# Designing a minibinder against ZapA

The target is ZapA, a bacterial cell division protein, here from Sporomusaceae. The site is a largely helical surface bordered by strands, and the binder meets it with two helices.

Target sequence: MNEKKHKVTVEIFGETYCLKSDVKLEKVIAIAAEVDSRMKTIAQKNLRLSPGKVAVLAALNIAEAYLDLEQNYKQLIRMVEEEK

Starting binder, 75 residues: MSIEDEIRELIEEMDEYAAGVREAGKEFLEAMESGGDDTDEAMIKALDKMAMYMDEFEEGYDELVELIAELRRRS

A model of the two together, with the target as the first chain:
Amino acid sequence: MNEKKHKVTVEIFGETYCLKSDVKLEKVIAIAAEVDSRMKTIAQKNLRLSPGKVAVLAALNIAEAYLDLEQNYKQLIRMVEEEK
Amino acid sequence: MSIEDEIRELIEEMDEYAAGVREAGKEFLEAMESGGDDTDEAMIKALDKMAMYMDEFEEGYDELVELIAELRRRS
Repeated sequence: MNEKKHKVTVEIFGETYCLKSDVKLEKVIAIAAEVDSRMKTIAQKNLRLSPGKVAVLAALNIAEAYLDLEQNYKQLIRMVEEEK
Repeated sequence: MSIEDEIRELIEEMDEYAAGVREAGKEFLEAMESGGDDTDEAMIKALDKMAMYMDEFEEGYDELVELIAELRRRS
């Protein structure tokens, strides 16, 4: 499996990052924009937070959403298994 | 390929994306704990990784719901 990784430059929270990704360019840009938006929303609600603290809060945001969805996913699989 | 086979393959992909979210979360914590010169940058890169795998998992979940609904209509 030889997937080419692309070098993509994006801007997140006012800073430029060079990312290596095997994902399509347009998706990489869209995800970076979502991260930027989440961080800006957090920063607007909590003025004077450092970029690191804003990143922590954004990461907690994503982790919470993931855990909620993972729970739904596991329930969905159990329902399919029980119907057999 | 049958709907059942599609569901099985999708679950395998989703489990990989779930592992990706957890791995990126671990990278985020390791960057935060290291306290090096590039801590904020490394944390933000890991955060972007978390978001990317979460997006893939979310897309997979929506597809899984649709495949299961289709399977039920056929039974």

All structures and binding changes are computed rather than measured. Each variant makes its substitutions in the incumbent, the best binder so far, and is compared with it.

## Variant 1

Up, down or flat: how does p.Ile44Thr affect binding?

Down, by prediction. In the binder's second helix, Ile44 rests against target Ile12, Tyr17 and Met39. The smaller, polar threonine loses Met39, and binder Met52 slips off target Val23. This greasy patch probably needs a fuller hydrophobic side chain.

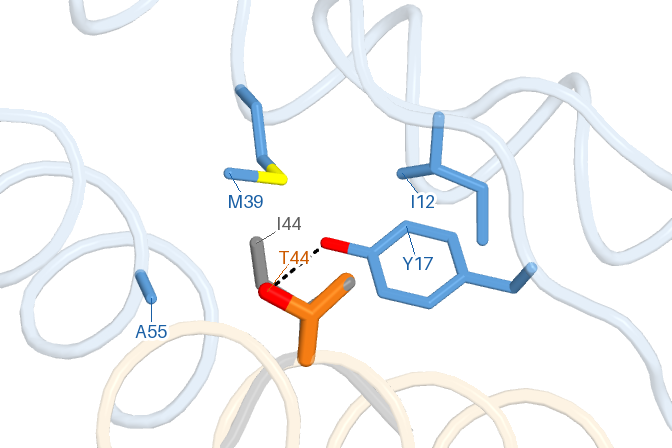
Binder p.Ile44Thr, old side chain gray and new orange, with target Ile12, Tyr17 and Met39 in blue. Throughout, dashed lines are the polar contacts of just the one model drawn; the discussion ignores those that don't recur across predictions.

## Variant 2

What happens to binding with p.Phe57Tyr + p.Glu59Gly?

It likely drops sharply, and no reliable complex emerges. Binder Phe57 lies against target Tyr66, Leu69, Glu70 and Tyr73, while binder Glu59 pairs with target Lys27. A buried hydroxyl could be costly, as could a glycine that removes a salt bridge and loosens the helix.

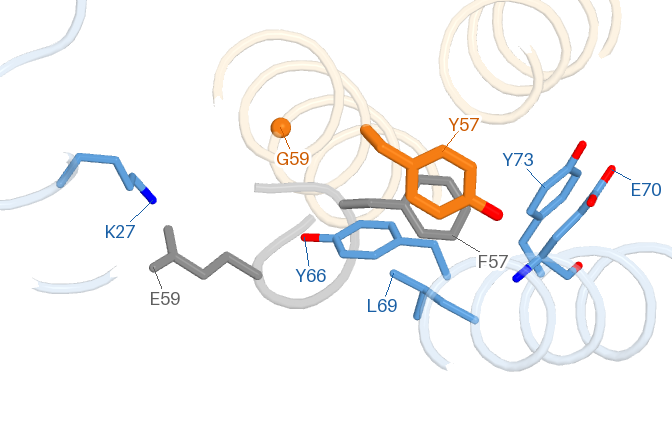
Binder p.Phe57Tyr + p.Glu59Gly with target Lys27, Tyr66, Leu69 and Tyr73.

## Variant 3

Will the target be held less tightly after p.Met43Leu + p.Arg72Lys?

No, about equally tightly in the model. Leucine covers target Gly52 as methionine does, and lysine keeps the salt bridge to target Glu83. Both substitutions preserve the original chemistry.

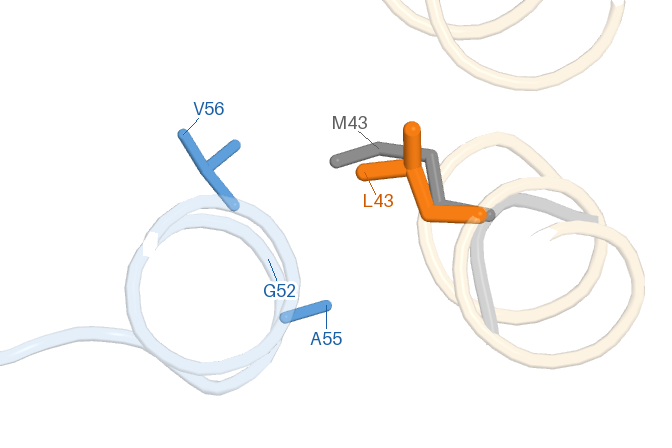
Binder p.Met43Leu near target Gly52, Ala55 and Val56.

## Variant 4

Does p.Arg22Lys send binding up, down or nowhere?

Predicted binding is flat. Lysine, in the first helix, retains arginine's salt bridge to target Glu70 and adds contact with target Tyr66. Either positive side chain seems to serve.

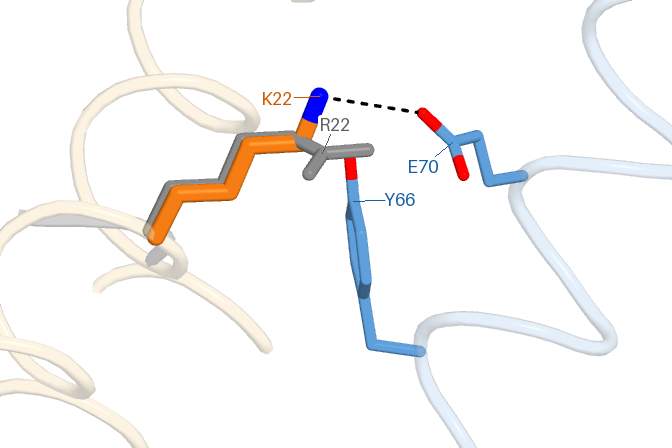
Binder p.Arg22Lys with target Tyr66 and Glu70.

## Variant 5

What becomes of binding in the p.Phe28Val variant?

It likely goes up, and this becomes the incumbent. Valine keeps phenylalanine's contacts with target Val56 and Ala59 but gives up Ala55. Meanwhile, binder Arg22 reaches target Tyr66, binder Met32 meets target Val56, and binder Asp40 hydrogen-bonds to the backbone of target Gly52. Removing the bulky ring may let the surfaces settle together.

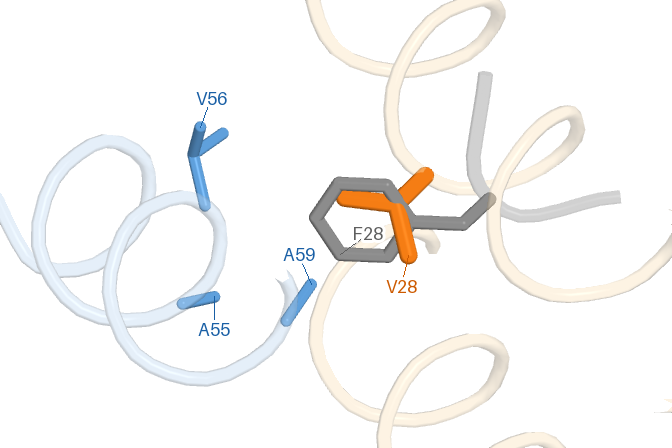
Binder p.Phe28Val with target Ala55, Val56 and Ala59.

## Variant 6

Will the grip on the target be weaker after p.Glu58Val?

Yes, it is predicted to be much weaker, with no dependable binding arrangement. Binder Glu58 leans on target Leu69, which hardly explains so large a loss. Valine's poorer fit in helices or the missing charge might contribute.

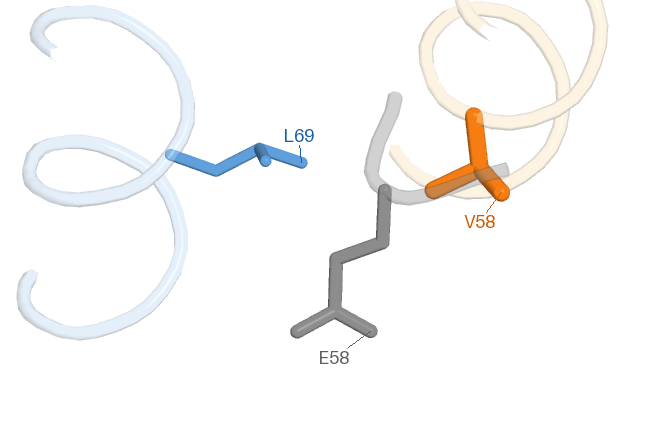
Binder p.Glu58Val beside target Leu69.

## Variant 7

Up, down or flat: where does p.Asp55Leu take binding?

Flat, as computed. Binder Asp55 forms a salt bridge with target Lys27 and touches target Ile31. Leucine lies against both without the charge pairing, so that bridge appears dispensable.

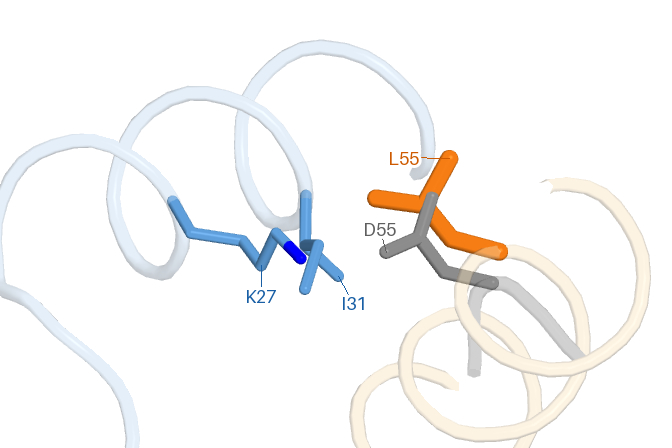
Binder p.Asp55Leu with target Lys27 and Ile31.

## Variant 8

What happens to binding with p.Asp48Glu?

It likely stays put. The longer acid trades contact with target Ile12 for target Leu19, apparently one hydrophobic neighbor for another, while binder Arg22 leaves target Tyr66.

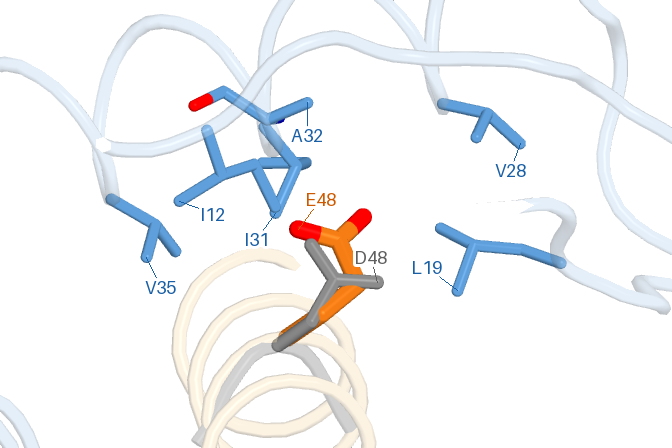
Binder p.Asp48Glu near target Ile12 and Leu19.

## Variant 9

Will ZapA be bound less tightly after p.Asp48Asn + p.Arg72Leu?

No, the prediction is about level. Asparagine only grazes target Ile12 and its neighbors, and leucine gives up the salt bridge to target Glu83. Neither original charge looks essential.

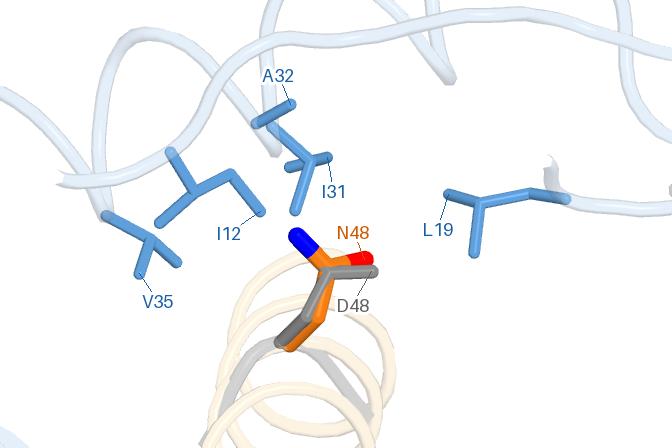
Binder p.Asp48Asn near target Ile12, Leu19 and Ile31.

## Variant 10

Is binding up, down or flat with p.Arg22Lys + p.Asp55Lys?

Flat, according to the model. Binder Lys22 maintains the contacts with target Tyr66 and Glu70. Binder Lys55 still touches target Ile31 but cannot pair with target Lys27. Even charge reversal seems tolerable here, perhaps because binder Glu56 and Glu59 also serve that lysine.

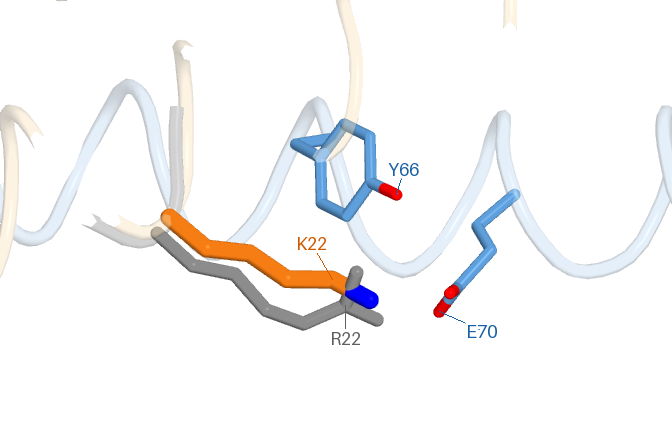
Binder p.Arg22Lys with target Tyr66 and Glu70.

## Variant 11

How does binding respond to p.Leu47Phe + p.Ala51Ile?

It likely falls steeply, leaving no credible complex. Binder Leu47 nestles among target Val35, Met39, Ala55, Ala58 and Ala59, while binder Ala51 skims target Ile31, Val35 and Ile62. Enlarging both may overfill the space, though their separate effects are unknown.

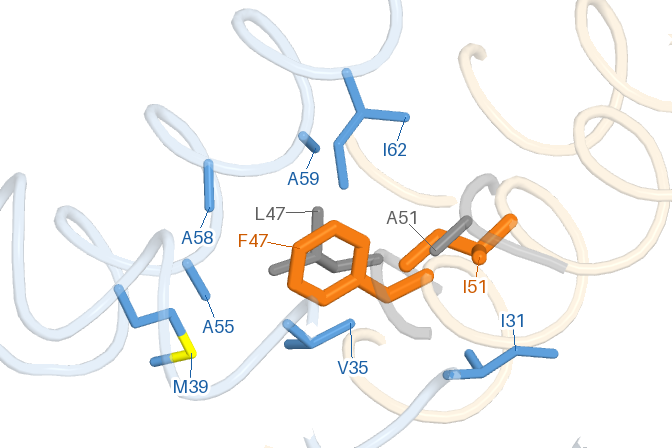
Binder p.Leu47Phe + p.Ala51Ile with target Ile31, Val35, Met39 and Ile62.

## Variant 12

Will the target be held more loosely after p.Ala18Leu + p.Leu47Gln?

Yes, far more loosely by prediction, and the binder cannot be placed with confidence. Glutamine brings a polar amide to the hydrophobic pocket of binder Leu47, while leucine adds bulk where binder Ala18 meets target Tyr66. Either could be responsible.

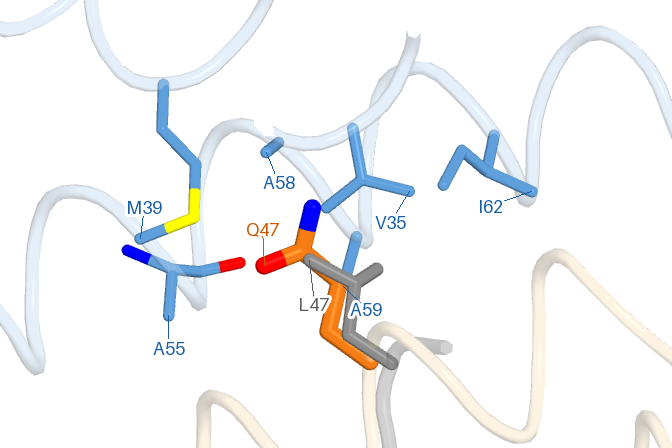
Binder p.Leu47Gln with target Val35, Met39, Ala55 and Ala58.

## Variant 13

Up, down or flat: what does p.Asp48Lys do to binding?

Down, as modelled. Lysine still touches target Ile12, but binder Ile44, Lys45 and Met52 lose target Ile12, Tyr17 and Lys27, respectively. Since glutamate and asparagine are tolerated, the positive charge or longer reach may be unsettling the neighbors.

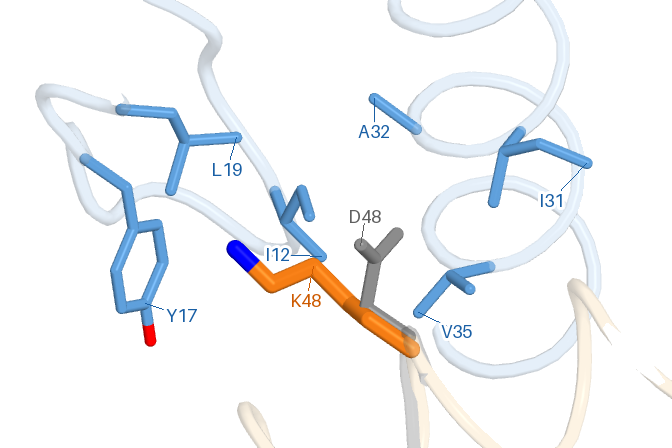
Binder p.Asp48Lys near target Ile12, Tyr17 and Leu19.

## Variant 14

What happens to binding in the p.Glu58Leu variant?

It likely plunges, with no trustworthy arrangement of the pair. Leucine suits helices, so helix preference cannot account for both this result and valine's. Glutamate's charge or polarity seems important, although its contact with target Leu69 does not show why.

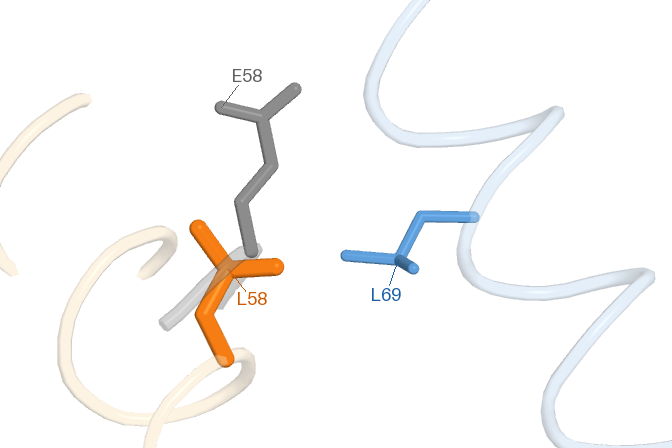
Binder p.Glu58Leu beside target Leu69.

## Variant 15

Will the target be bound less tightly after p.Lys45Leu?

No, more tightly by prediction, making this the incumbent. Leucine, like lysine, rests on Tyr17 in a target strand. The contacts are unchanged, but an uncharged, hydrophobic side chain plausibly suits the aromatic ring better.

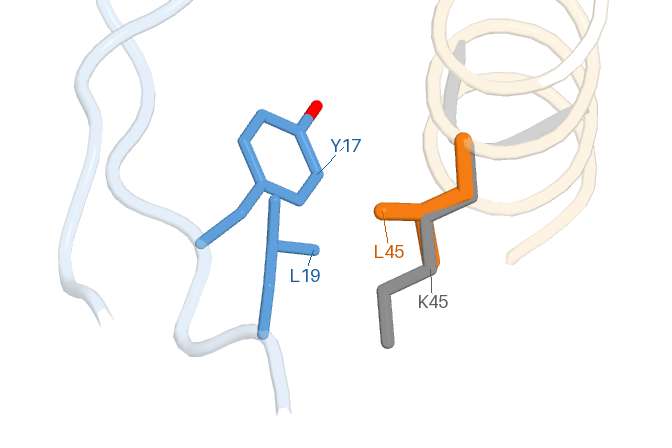
Binder p.Lys45Leu with target Tyr17 and Leu19.

## Variant 16

Does p.Arg22Leu + p.Met54Gln move binding up, move it down or leave it flat?

The prediction is flat. Leucine keeps target Tyr66 but loses the salt bridge to Glu70, also ending a close approach to the like-charged target Lys74. Glutamine keeps target Ile62 and Tyr66 but loses Ala65. Both positions may be forgiving, or the effects may cancel.

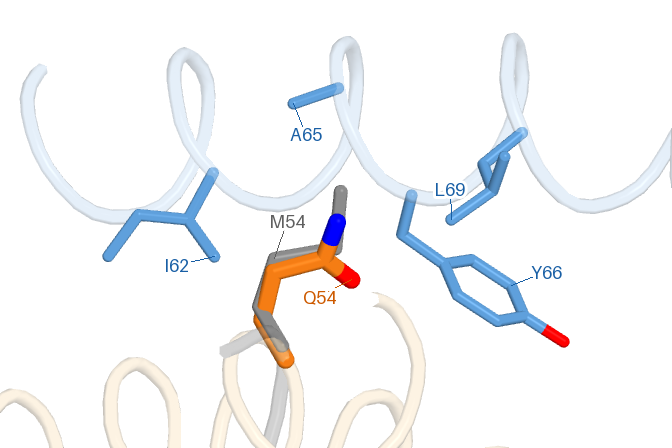
Binder p.Met54Gln with target Ile62, Ala65 and Tyr66.

## Variant 17

What becomes of binding with p.Met14Thr + p.Glu41Arg?

It likely goes up, and the pair enters the incumbent. Threonine preserves methionine's contact with target Tyr73. Arginine lies on target Tyr17, as glutamate does, and adds a hydrogen bond to the backbone of target Thr16. That bond is a plausible contributor, but neither substitution is tested alone.

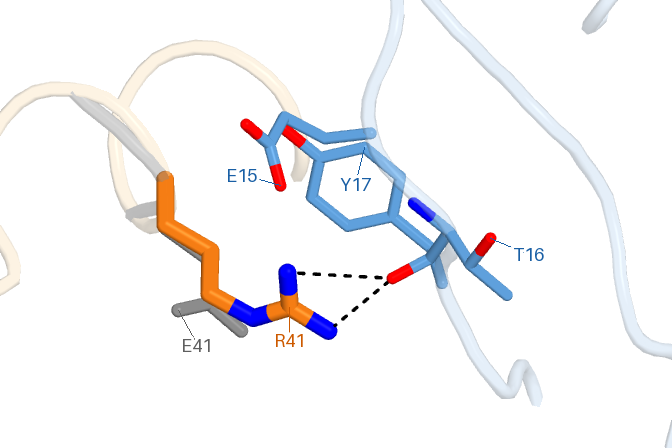
Binder p.Glu41Arg with target Glu15, Thr16 and Tyr17.

## The best design

The best design carries p.Met14Thr + p.Phe28Val + p.Glu41Arg + p.Lys45Leu. It is predicted to bind far better than the starting binder, with a confidently modelled interface.

Final sequence: MSIEDEIRELIEETDEYAAGVREAGKEVLEAMESGGDDTDRAMILALDKMAMYMDEFEEGYDELVELIAELRRRS

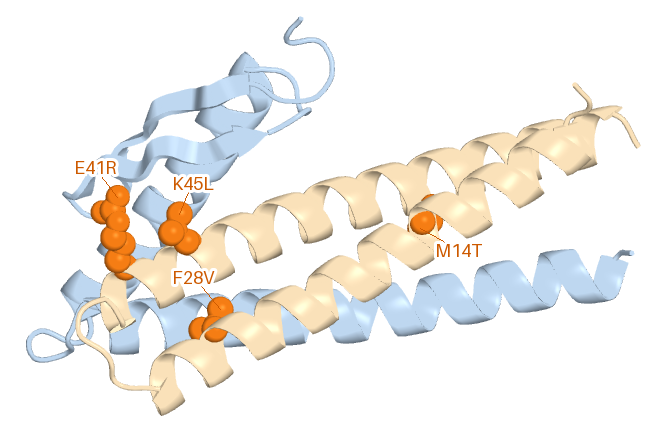
The final complex, with the target pale blue, the binder pale orange and the substituted side chains as orange spheres.

## What ZapA wants from a binder

The predictions favor a hydrophobic core of well-matched sizes. Binder Ile44 covers target Ile12, Tyr17 and Met39, binder Leu47 fills the pocket beside target Val35 and Ala58, and binder Phe57 meets target Tyr66, Leu69 and Tyr73. Binder Tyr61, Leu64 and Ile68 extend the interface along that target helix, though none is varied.

On the binder, they also favor valine over phenylalanine at 28, leucine at 45, glutamate at 58, and Arg41 together with Thr14. Positions 22, 55 and 72 can lose their salt bridges with little predicted effect.

The changes to avoid are threonine at 44, lysine at 48, and valine or leucine at 58. The paired substitutions involving Leu47 or Phe57 are also strongly disfavored, although their partners at 18, 51 and 59 may bear some or all of the cost.